# Side chains at a nanobody interface: binding a decarboxylase domain

The starting design was a 114-residue nanobody (VHH) that sat against its target using all three CDR loops and part of its framework. The target was an Orn/Lys/Arg decarboxylase C-terminal domain-containing protein from a Lachnospiraceae bacterium, possibly just one domain of it.

Target sequence: MTIYEAMTAPYEDIGMQEAEGRIPAETVCIYPPDIPVLIPGEIIRKEDMEEIRRAMESGRRVTGIYGGRIRVVKQ

Starting nanobody: QVQLQESGGGLVQAGGSLRLSCAASGSITDDDWAGWYRQAPGKQREFVAISKYTGPKSAGSVKGRFTISRDNAKNTVYLQMNSLEPEDTAVYYCNVYEDDDEYWGQGTQVTVSA

A model of the two together, with the target as the first chain:
């Protein structure tokens, strides 16, 4: 799925435990530095979610996750 | 304190290839993030590619054309740039994130002519 298709498709917000195998509709980044970890249109891998959890546990700022939820393309 | 030295930039025709290298003065481990950003004149710095233990990521604009790799034994990060386009013209910066510290190289110019 292209980035444009993912960003314009119908979306839903899901919990982080349900994210693996879904397609992000918005970019999720870790700061510092400014690194995209979830890229719209790409399938979310298990290791992507592990990296996000590790960053949050270490106190790094993560953008694109709101109230523990990730915006993904509707199945 | 880590010092980063980029090399491999230059002038190349569209469709050509370049390989950038970033040599670090200190050890780079698999837990360190190491990558490349670029900045064209009058534009904001943008992400290009990152090497990290969970596997590499790259910007959509360079996906399939640029490949990041690293050699920890040599403390060096590489960016293989294929199918270069004039829009790839920028100063390319090496970046390493280690133990809550960010390190940046001075940059290497890449110019792609039509």

All structures and effects on binding here were computed, so they are plausible estimates and not measurements. Residues are numbered sequentially along each chain, without an antibody numbering scheme.

The binder's Trp33, Phe47, Ile50, Tyr97 and Glu102 lay against a largely nonpolar stretch of the target, running from Ile30 to Pro36, while its Tyr37 hydrogen-bonded to the backbone of target Asp34. Nearby, the binder's Lys52, Lys57 and Lys63 formed salt bridges with an acidic patch made of target Glu42, Asp48 and Glu51. This design was the first running best.

## Round 1: Ser58Ala

The predicted grip of the Ser58Ala variant on the target neither tightened nor loosened appreciably. Serine at this CDR2 position only grazed target Ile39, and alanine did the same, suggesting that the hydroxyl contributed little. The starting design remained the running best.

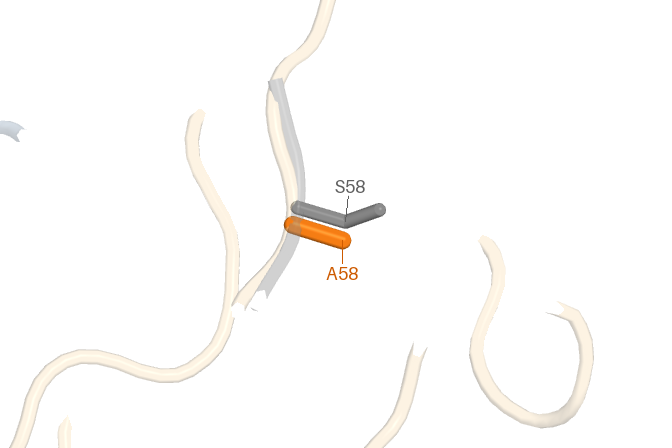
Ser58Ala, with no target residue near enough to draw; close-ups show the old side chain in gray, the new one in orange and target residues in blue. Here and below, any dashes link polar atoms that lie close in one sampled model; the text goes by what most predictions agree on, which may be fewer bonds.

## Round 2: Ile50Val and Tyr97Arg

Introduced together, Ile50Val and Tyr97Arg compromised the predicted affinity. The binder's Ile50 had rested on target Ile35, and its Tyr97 on target Pro32, Pro33 and Arg60. The variant could not be placed reliably. Valine shortens a hydrophobic contact and arginine would bring positive charge toward Arg60, so either might have been responsible. Neither was kept.

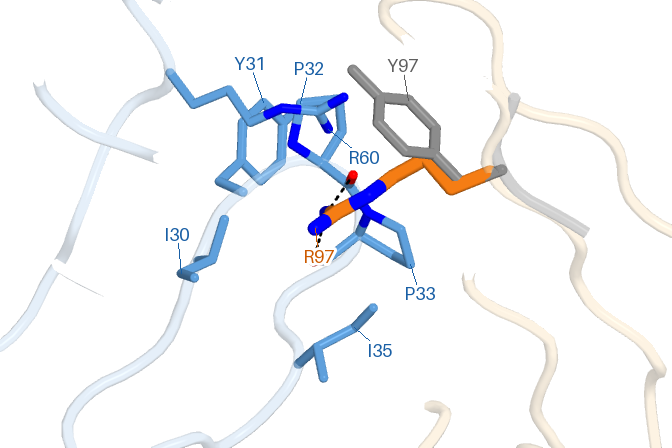
Tyr97Arg beside target Pro32, Pro33, Ile35 and Arg60.

## Round 3: Thr54Arg

Taken on its own, Thr54Arg appeared to disfavor binding in the prediction. The CDR2 threonine had lain against target Glu51 and hydrogen-bonded to it, with a further backbone hydrogen bond to target Arg45. With arginine, the binding mode became uncertain. Nearby acids evidently did not guarantee a home for a long, positive side chain, and threonine stayed.

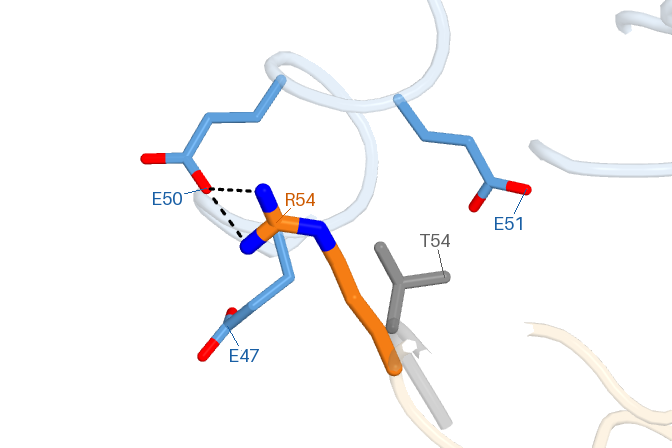
Binder mutation Thr54Arg near target Glu47, Glu50 and Glu51.

## Round 4: Glu102Gln

If Glu102Gln were made, binding would be expected to stay about the same. Glutamate and glutamine at this CDR3 position both leaned on target Pro33. They are alike in size, so the contact probably did not depend on the negative charge. The running best was unchanged.

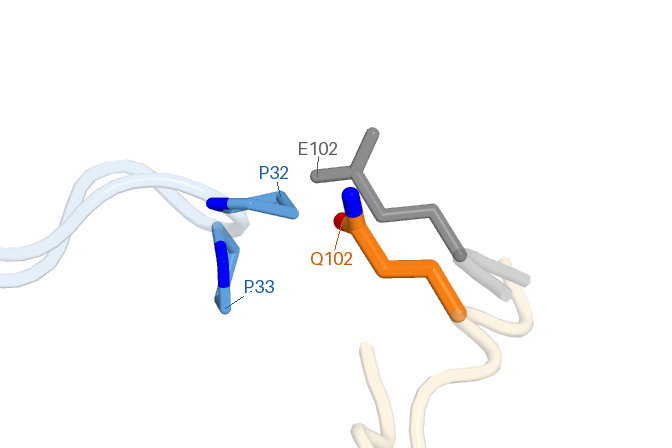
Glu102Gln beside target Pro32 and Pro33.

## Round 5: Trp33Phe

The modelled grip of the Trp33Phe variant tightened. The CDR1 tryptophan had touched target Ile30, Pro33, Ile35 and Arg60, whereas phenylalanine touched only Ile35. Its neighbors rearranged, however: binder Tyr37 and Trp104 gained contact with target Pro33 as Tyr97 lost it, and binder Lys52 reached Ile35.

The smaller ring may have let the surrounding surface settle more closely, a reminder to judge a residue by the whole interface. This variant became the running best.

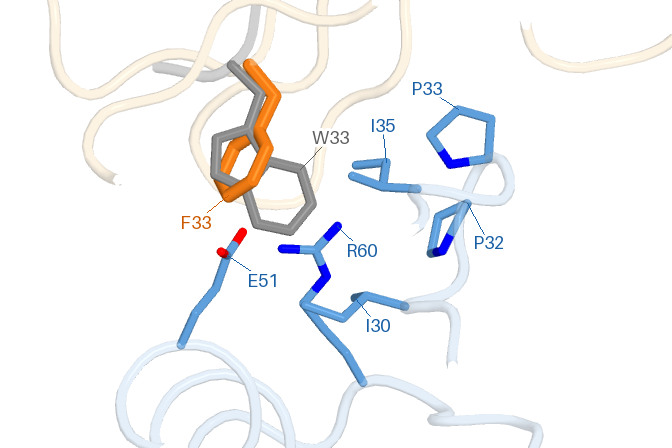
Trp33Phe among target Ile30, Pro33, Ile35 and Arg60.

## Round 6: Lys57Tyr

Introduced into the binder, Lys57Tyr severely compromised the predicted affinity. The CDR2 lysine had hydrogen-bonded to the backbone of target Val37, lain along Ile39, and formed salt bridges with Glu42 and Asp48. Tyrosine has neither the charge nor the flexibility for that combination, which may explain why no dependable complex emerged. Lysine was retained.

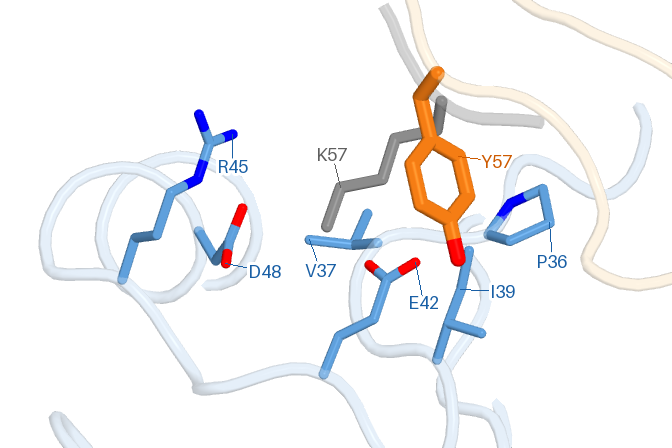
Lys57Tyr, laid onto the earlier pose, near target Val37, Ile39, Glu42 and Asp48.

## Round 7: Phe33Tyr, Lys52Gly and Thr54Tyr

Taken together, Phe33Tyr, Lys52Gly and Thr54Tyr appeared to disfavor binding strongly in the model. The binder's Phe33 and Lys52 had both touched target Ile35, Lys52 had paired with target Glu51, and Thr54 had contacted Arg45, Glu47 and Glu51. The variant had no trustworthy placement. Glycine necessarily removed the salt bridge, making it a reasonable suspect, but this round could not separate the three mutations. All were dropped.

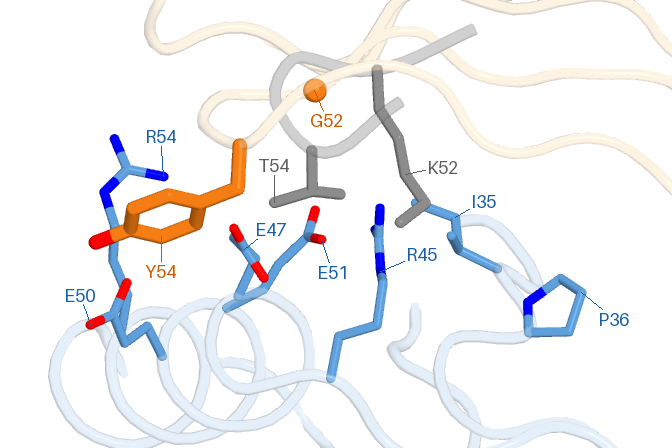
Thr54Tyr and Lys52Gly near target Ile35, Arg45, Glu47 and Glu51.

## Round 8: Phe33Tyr, Tyr53Arg and Gly55Arg

If Phe33Tyr, Tyr53Arg and Gly55Arg were made, binding would be expected to improve. Binder Tyr33 kept the ring contact with target Ile35 and also reached Glu51, forming a hydrogen bond. Binder Arg55 formed a salt bridge with target Asp48 where glycine had made no lasting contact, although it also lay against the like-charged Arg45.

There were costs. Binder Arg53 gave up tyrosine's contacts with target Glu51 and Arg54, Thr54 lost its backbone bond to Arg45, and Lys57 lost its bridge to Asp48. The new polar contacts plausibly outweighed these losses, though no single mutation could be credited. All three entered the running best.

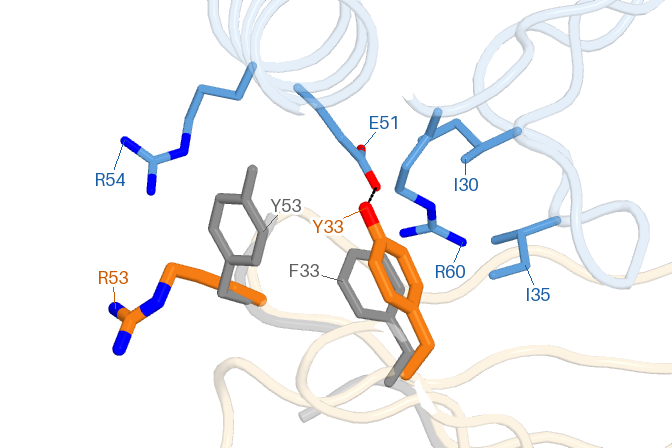
Phe33Tyr and Tyr53Arg near target Ile35, Glu51, Arg54 and Arg60.

## Round 9: Ile50Phe and Thr54Tyr

The predicted grip of the variant carrying Ile50Phe and Thr54Tyr loosened sharply. Binder Ile50 had sat on target Ile35, and Thr54 against target Glu47 and Glu51. With both enlarged to aromatic rings, the nanobody's position was no longer well defined. Crowding at either site was conceivable, and the pair was discarded.

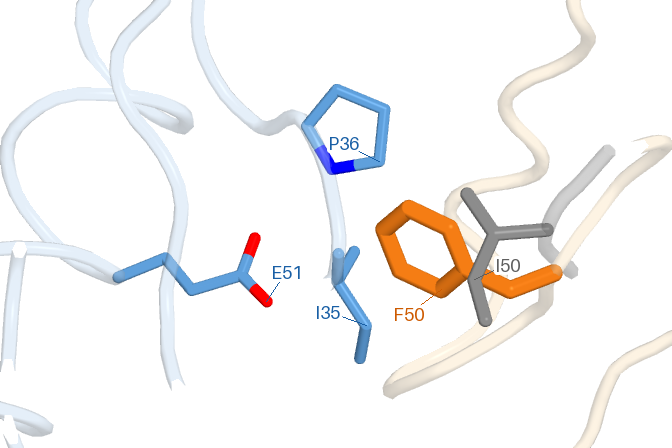
Ile50Phe beside target Ile35, Pro36 and Glu51.

## Round 10: Lys52Tyr

Introduced alone, Lys52Tyr gave a much poorer predicted affinity. The binder's lysine had lain against target Glu51 and formed a salt bridge with it, and the tyrosine variant found no convincing orientation. A slender, positive side chain seemed to suit this site, which strengthened the suspicion about Lys52Gly in round 7. Lysine stayed.

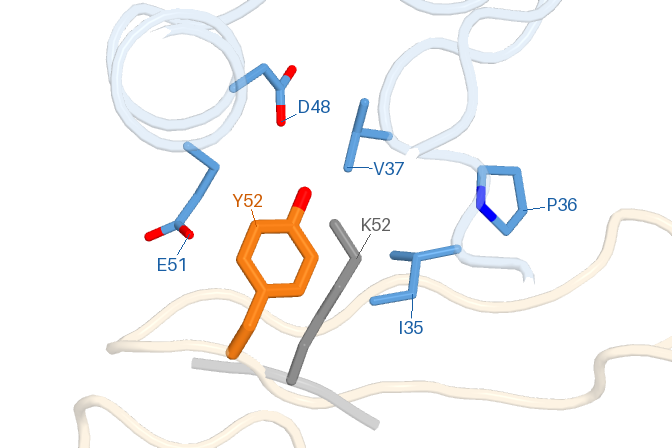
Lys52Tyr near target Ile35, Pro36, Asp48 and Glu51.

## Round 11: Glu98Lys

Taken on its own, Glu98Lys appeared to favor binding in the prediction. Neither residue at this CDR3 position made a persistent contact with the target, so contacts did not explain the gain. Longer-range attraction to the target's acids, or an effect on the loop's shape, was possible. Lys98 joined the running best.

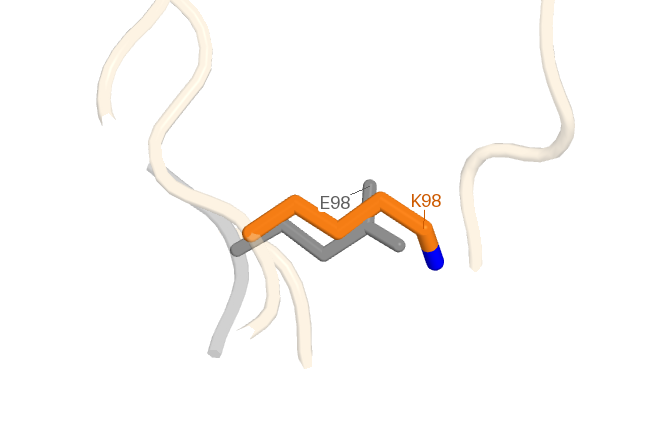
Glu98Lys, with no target residue within drawing range.

## Round 12: Lys52Arg, Ser58Val and Tyr97Phe

If Lys52Arg, Ser58Val and Tyr97Phe were made, binding would be expected to suffer badly. Binder Arg52 kept the bridge to target Glu51 and added one to Asp48, while Arg55 gained one to Glu42. Val58 still only brushed target Ile39, and Phe97 preserved the contacts with Pro32 and Arg60.

Binder Thr54, however, lost its hold on Glu51. The bulkier arginine may have disturbed CDR2, but the contacts hardly accounted for so large a drop. Extra salt bridges had not made a better design, and the running best stood.

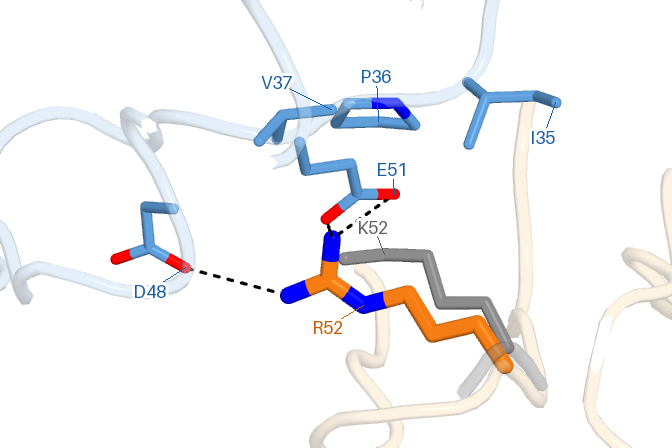
Lys52Arg near target Pro36, Val37, Asp48 and Glu51.

## Round 13: Ile50Phe

The modelled grip of the Ile50Phe variant loosened greatly. Isoleucine had fitted against target Ile35, whereas phenylalanine left the complex unresolved, perhaps because the ring was too large for the space. This mutation was therefore enough to account for round 9, leaving the effect of Thr54Tyr undetermined. Ile50 was kept.

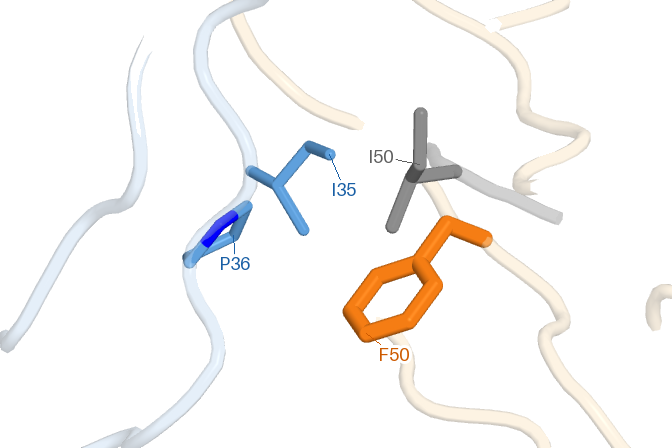
Ile50Phe next to target Ile35 and Pro36.

## Round 14: Thr54Ser, Lys57Arg and Tyr97Asp

Introduced together, Thr54Ser, Lys57Arg and Tyr97Asp heavily compromised the predicted affinity. Binder Ser54 lost threonine's contacts with target Glu47 and Glu51. Arg57 hydrogen-bonded to the backbone of target Pro36 as well as Val37, but exchanged the Glu42 salt bridge for one with Asp48. Asp97 left target Pro32 for Ile35 and, along with binder Asp100, paired with target Arg60.

The new charge pairs may have failed to repay the lost packing, although the blame could not be assigned to one mutation. None was carried forward.

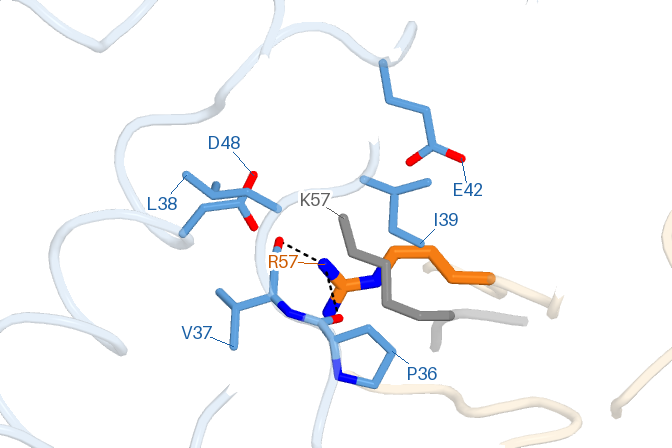
Lys57Arg near target Pro36, Val37, Ile39, Glu42 and Asp48.

## Round 15: Tyr33Lys, Thr54Gln and Lys57Asn

Taken as a set, Tyr33Lys, Thr54Gln and Lys57Asn appeared to disfavor binding strongly in the model, and no reliable arrangement was found. The set removed the binder's ring on target Ile35, replaced both of the residues that had hydrogen-bonded to Glu51 from positions 33 and 54, and took away Lys57's charge beside Glu42. Any of these might have mattered. The running best was retained.

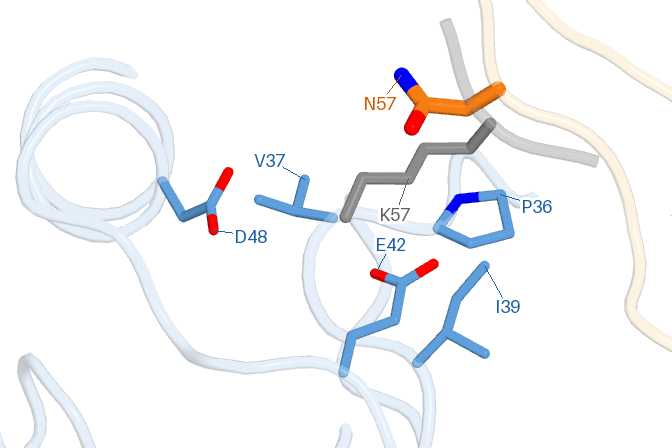
Lys57Asn, laid onto the earlier pose, near target Val37, Ile39, Glu42 and Asp48.

## Round 16: Lys57Tyr

If Lys57Tyr were made in this newer background, binding would again be expected to weaken greatly. The lysine no longer paired with target Asp48, but still engaged Val37, Ile39 and Glu42. As in round 6, tyrosine left the binding mode in doubt, suggesting that these remaining contacts were important in themselves. Lys57 stayed.

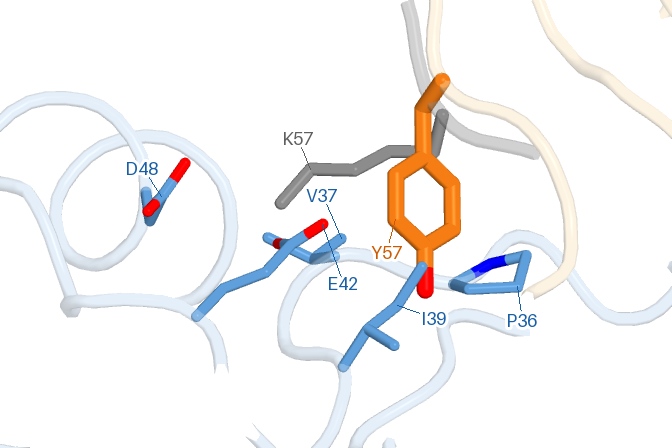
Lys57Tyr, overlaid on the earlier pose, beside target Pro36, Val37, Ile39 and Glu42.

## Round 17: Glu102Arg

The predicted grip of the Glu102Arg variant loosened markedly. The glutamate had by now been resting on target Pro32. Arginine instead lay on Pro33 and hydrogen-bonded to its backbone. Binder Tyr37 lost contact with that proline, and Tyr33 moved onto it, abandoning Glu51.

New contacts from binder Lys52 to Ile35 and from Arg55 to Glu47 apparently did not compensate. Since glutamine had been tolerated, arginine's length or positive charge was a likelier cause than the loss of the acid. The mutation was rejected.

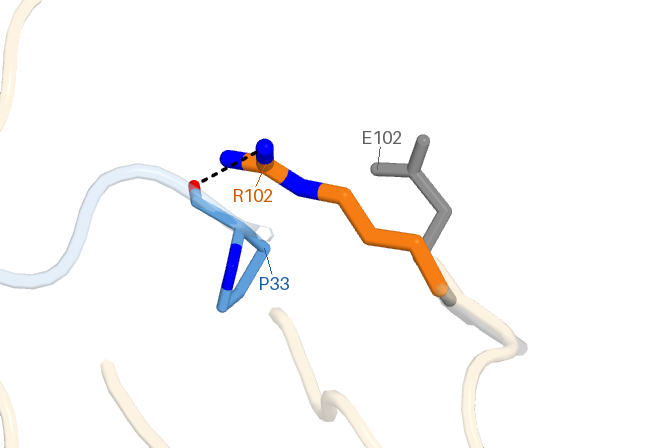
Glu102Arg beside target Pro33, with the old binder laid onto the new pose.

## Round 18: Thr54Tyr and Ser58Tyr

Introduced into the binder, Thr54Tyr and Ser58Tyr improved the predicted affinity. Tyr54 lay against target Glu47 and Glu51 without threonine's hydrogen bond, while Tyr58 merely skimmed Ile39. Binder Arg55 gained a salt bridge with Glu47, and Lys57 recovered its bridge to Asp48.

The ring at position 54 may have seated CDR2 better, though the two mutations were not separated. Its appearances in rounds 7 and 9 had evidently said little about its own merit. Both mutations were kept.

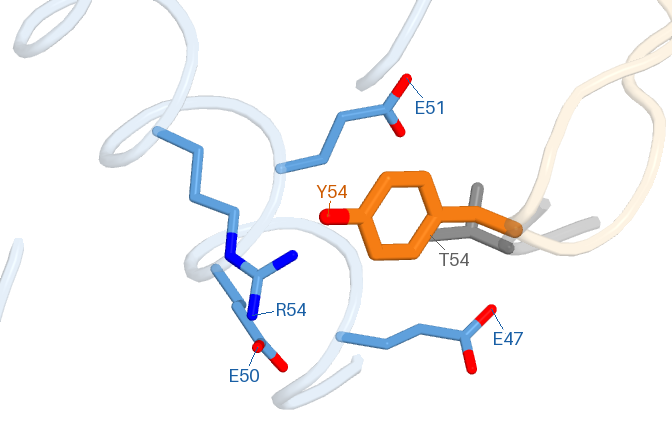
Binder mutation Thr54Tyr near target Glu47, Glu50, Glu51 and Arg54.

## The final design and what the target favored

The round 18 variant was the best overall, with a confidently modelled interface and predicted binding far better than the start. It carried Trp33Tyr, Tyr53Arg, Thr54Tyr, Gly55Arg, Ser58Tyr and Glu98Lys.

Final nanobody: QVQLQESGGGLVQAGGSLRLSCAASGSITDDDYAGWYRQAPGKQREFVAISKRYRPKYAGSVKGRFTISRDNAKNTVYLQMNSLEPEDTAVYYCNVYKDDDEYWGQGTQVTVSA

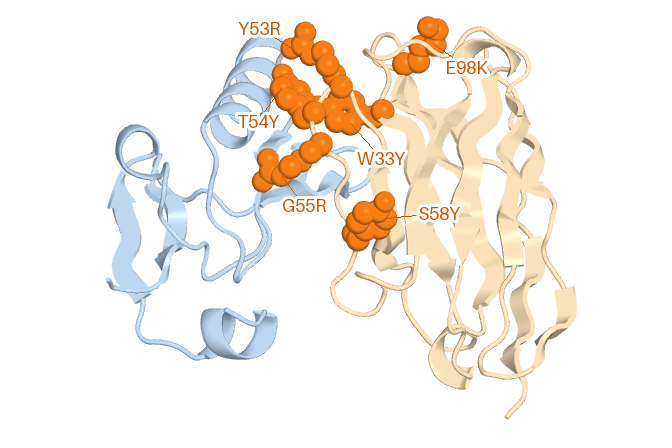
The whole final complex, with the target in pale blue, the binder in pale orange and the side chains that differ from the start as orange spheres.

On the target's nonpolar stretch, the predictions favored carefully sized side chains. Binder position 33 did best with a single aromatic ring on Ile35, with tyrosine also able to bond to Glu51, and position 50 with isoleucine. Binder Tyr37, Phe47, Tyr97 and Trp104 covered the target's prolines, although none was varied alone.

At the acidic patch, the predictions favored lysines at binder positions 52 and 57, supported by Arg55 and the untested Lys63. Position 54 accommodated threonine or tyrosine against Glu47 and Glu51. Lys98 helped without a direct contact, and position 58 remained peripheral.

The predictions argued against tyrosine at binder positions 52 or 57, phenylalanine at 50, and arginine at 54 or 102. Overall, they favored positive charge at particular sites, provided that the neighboring packing stayed intact.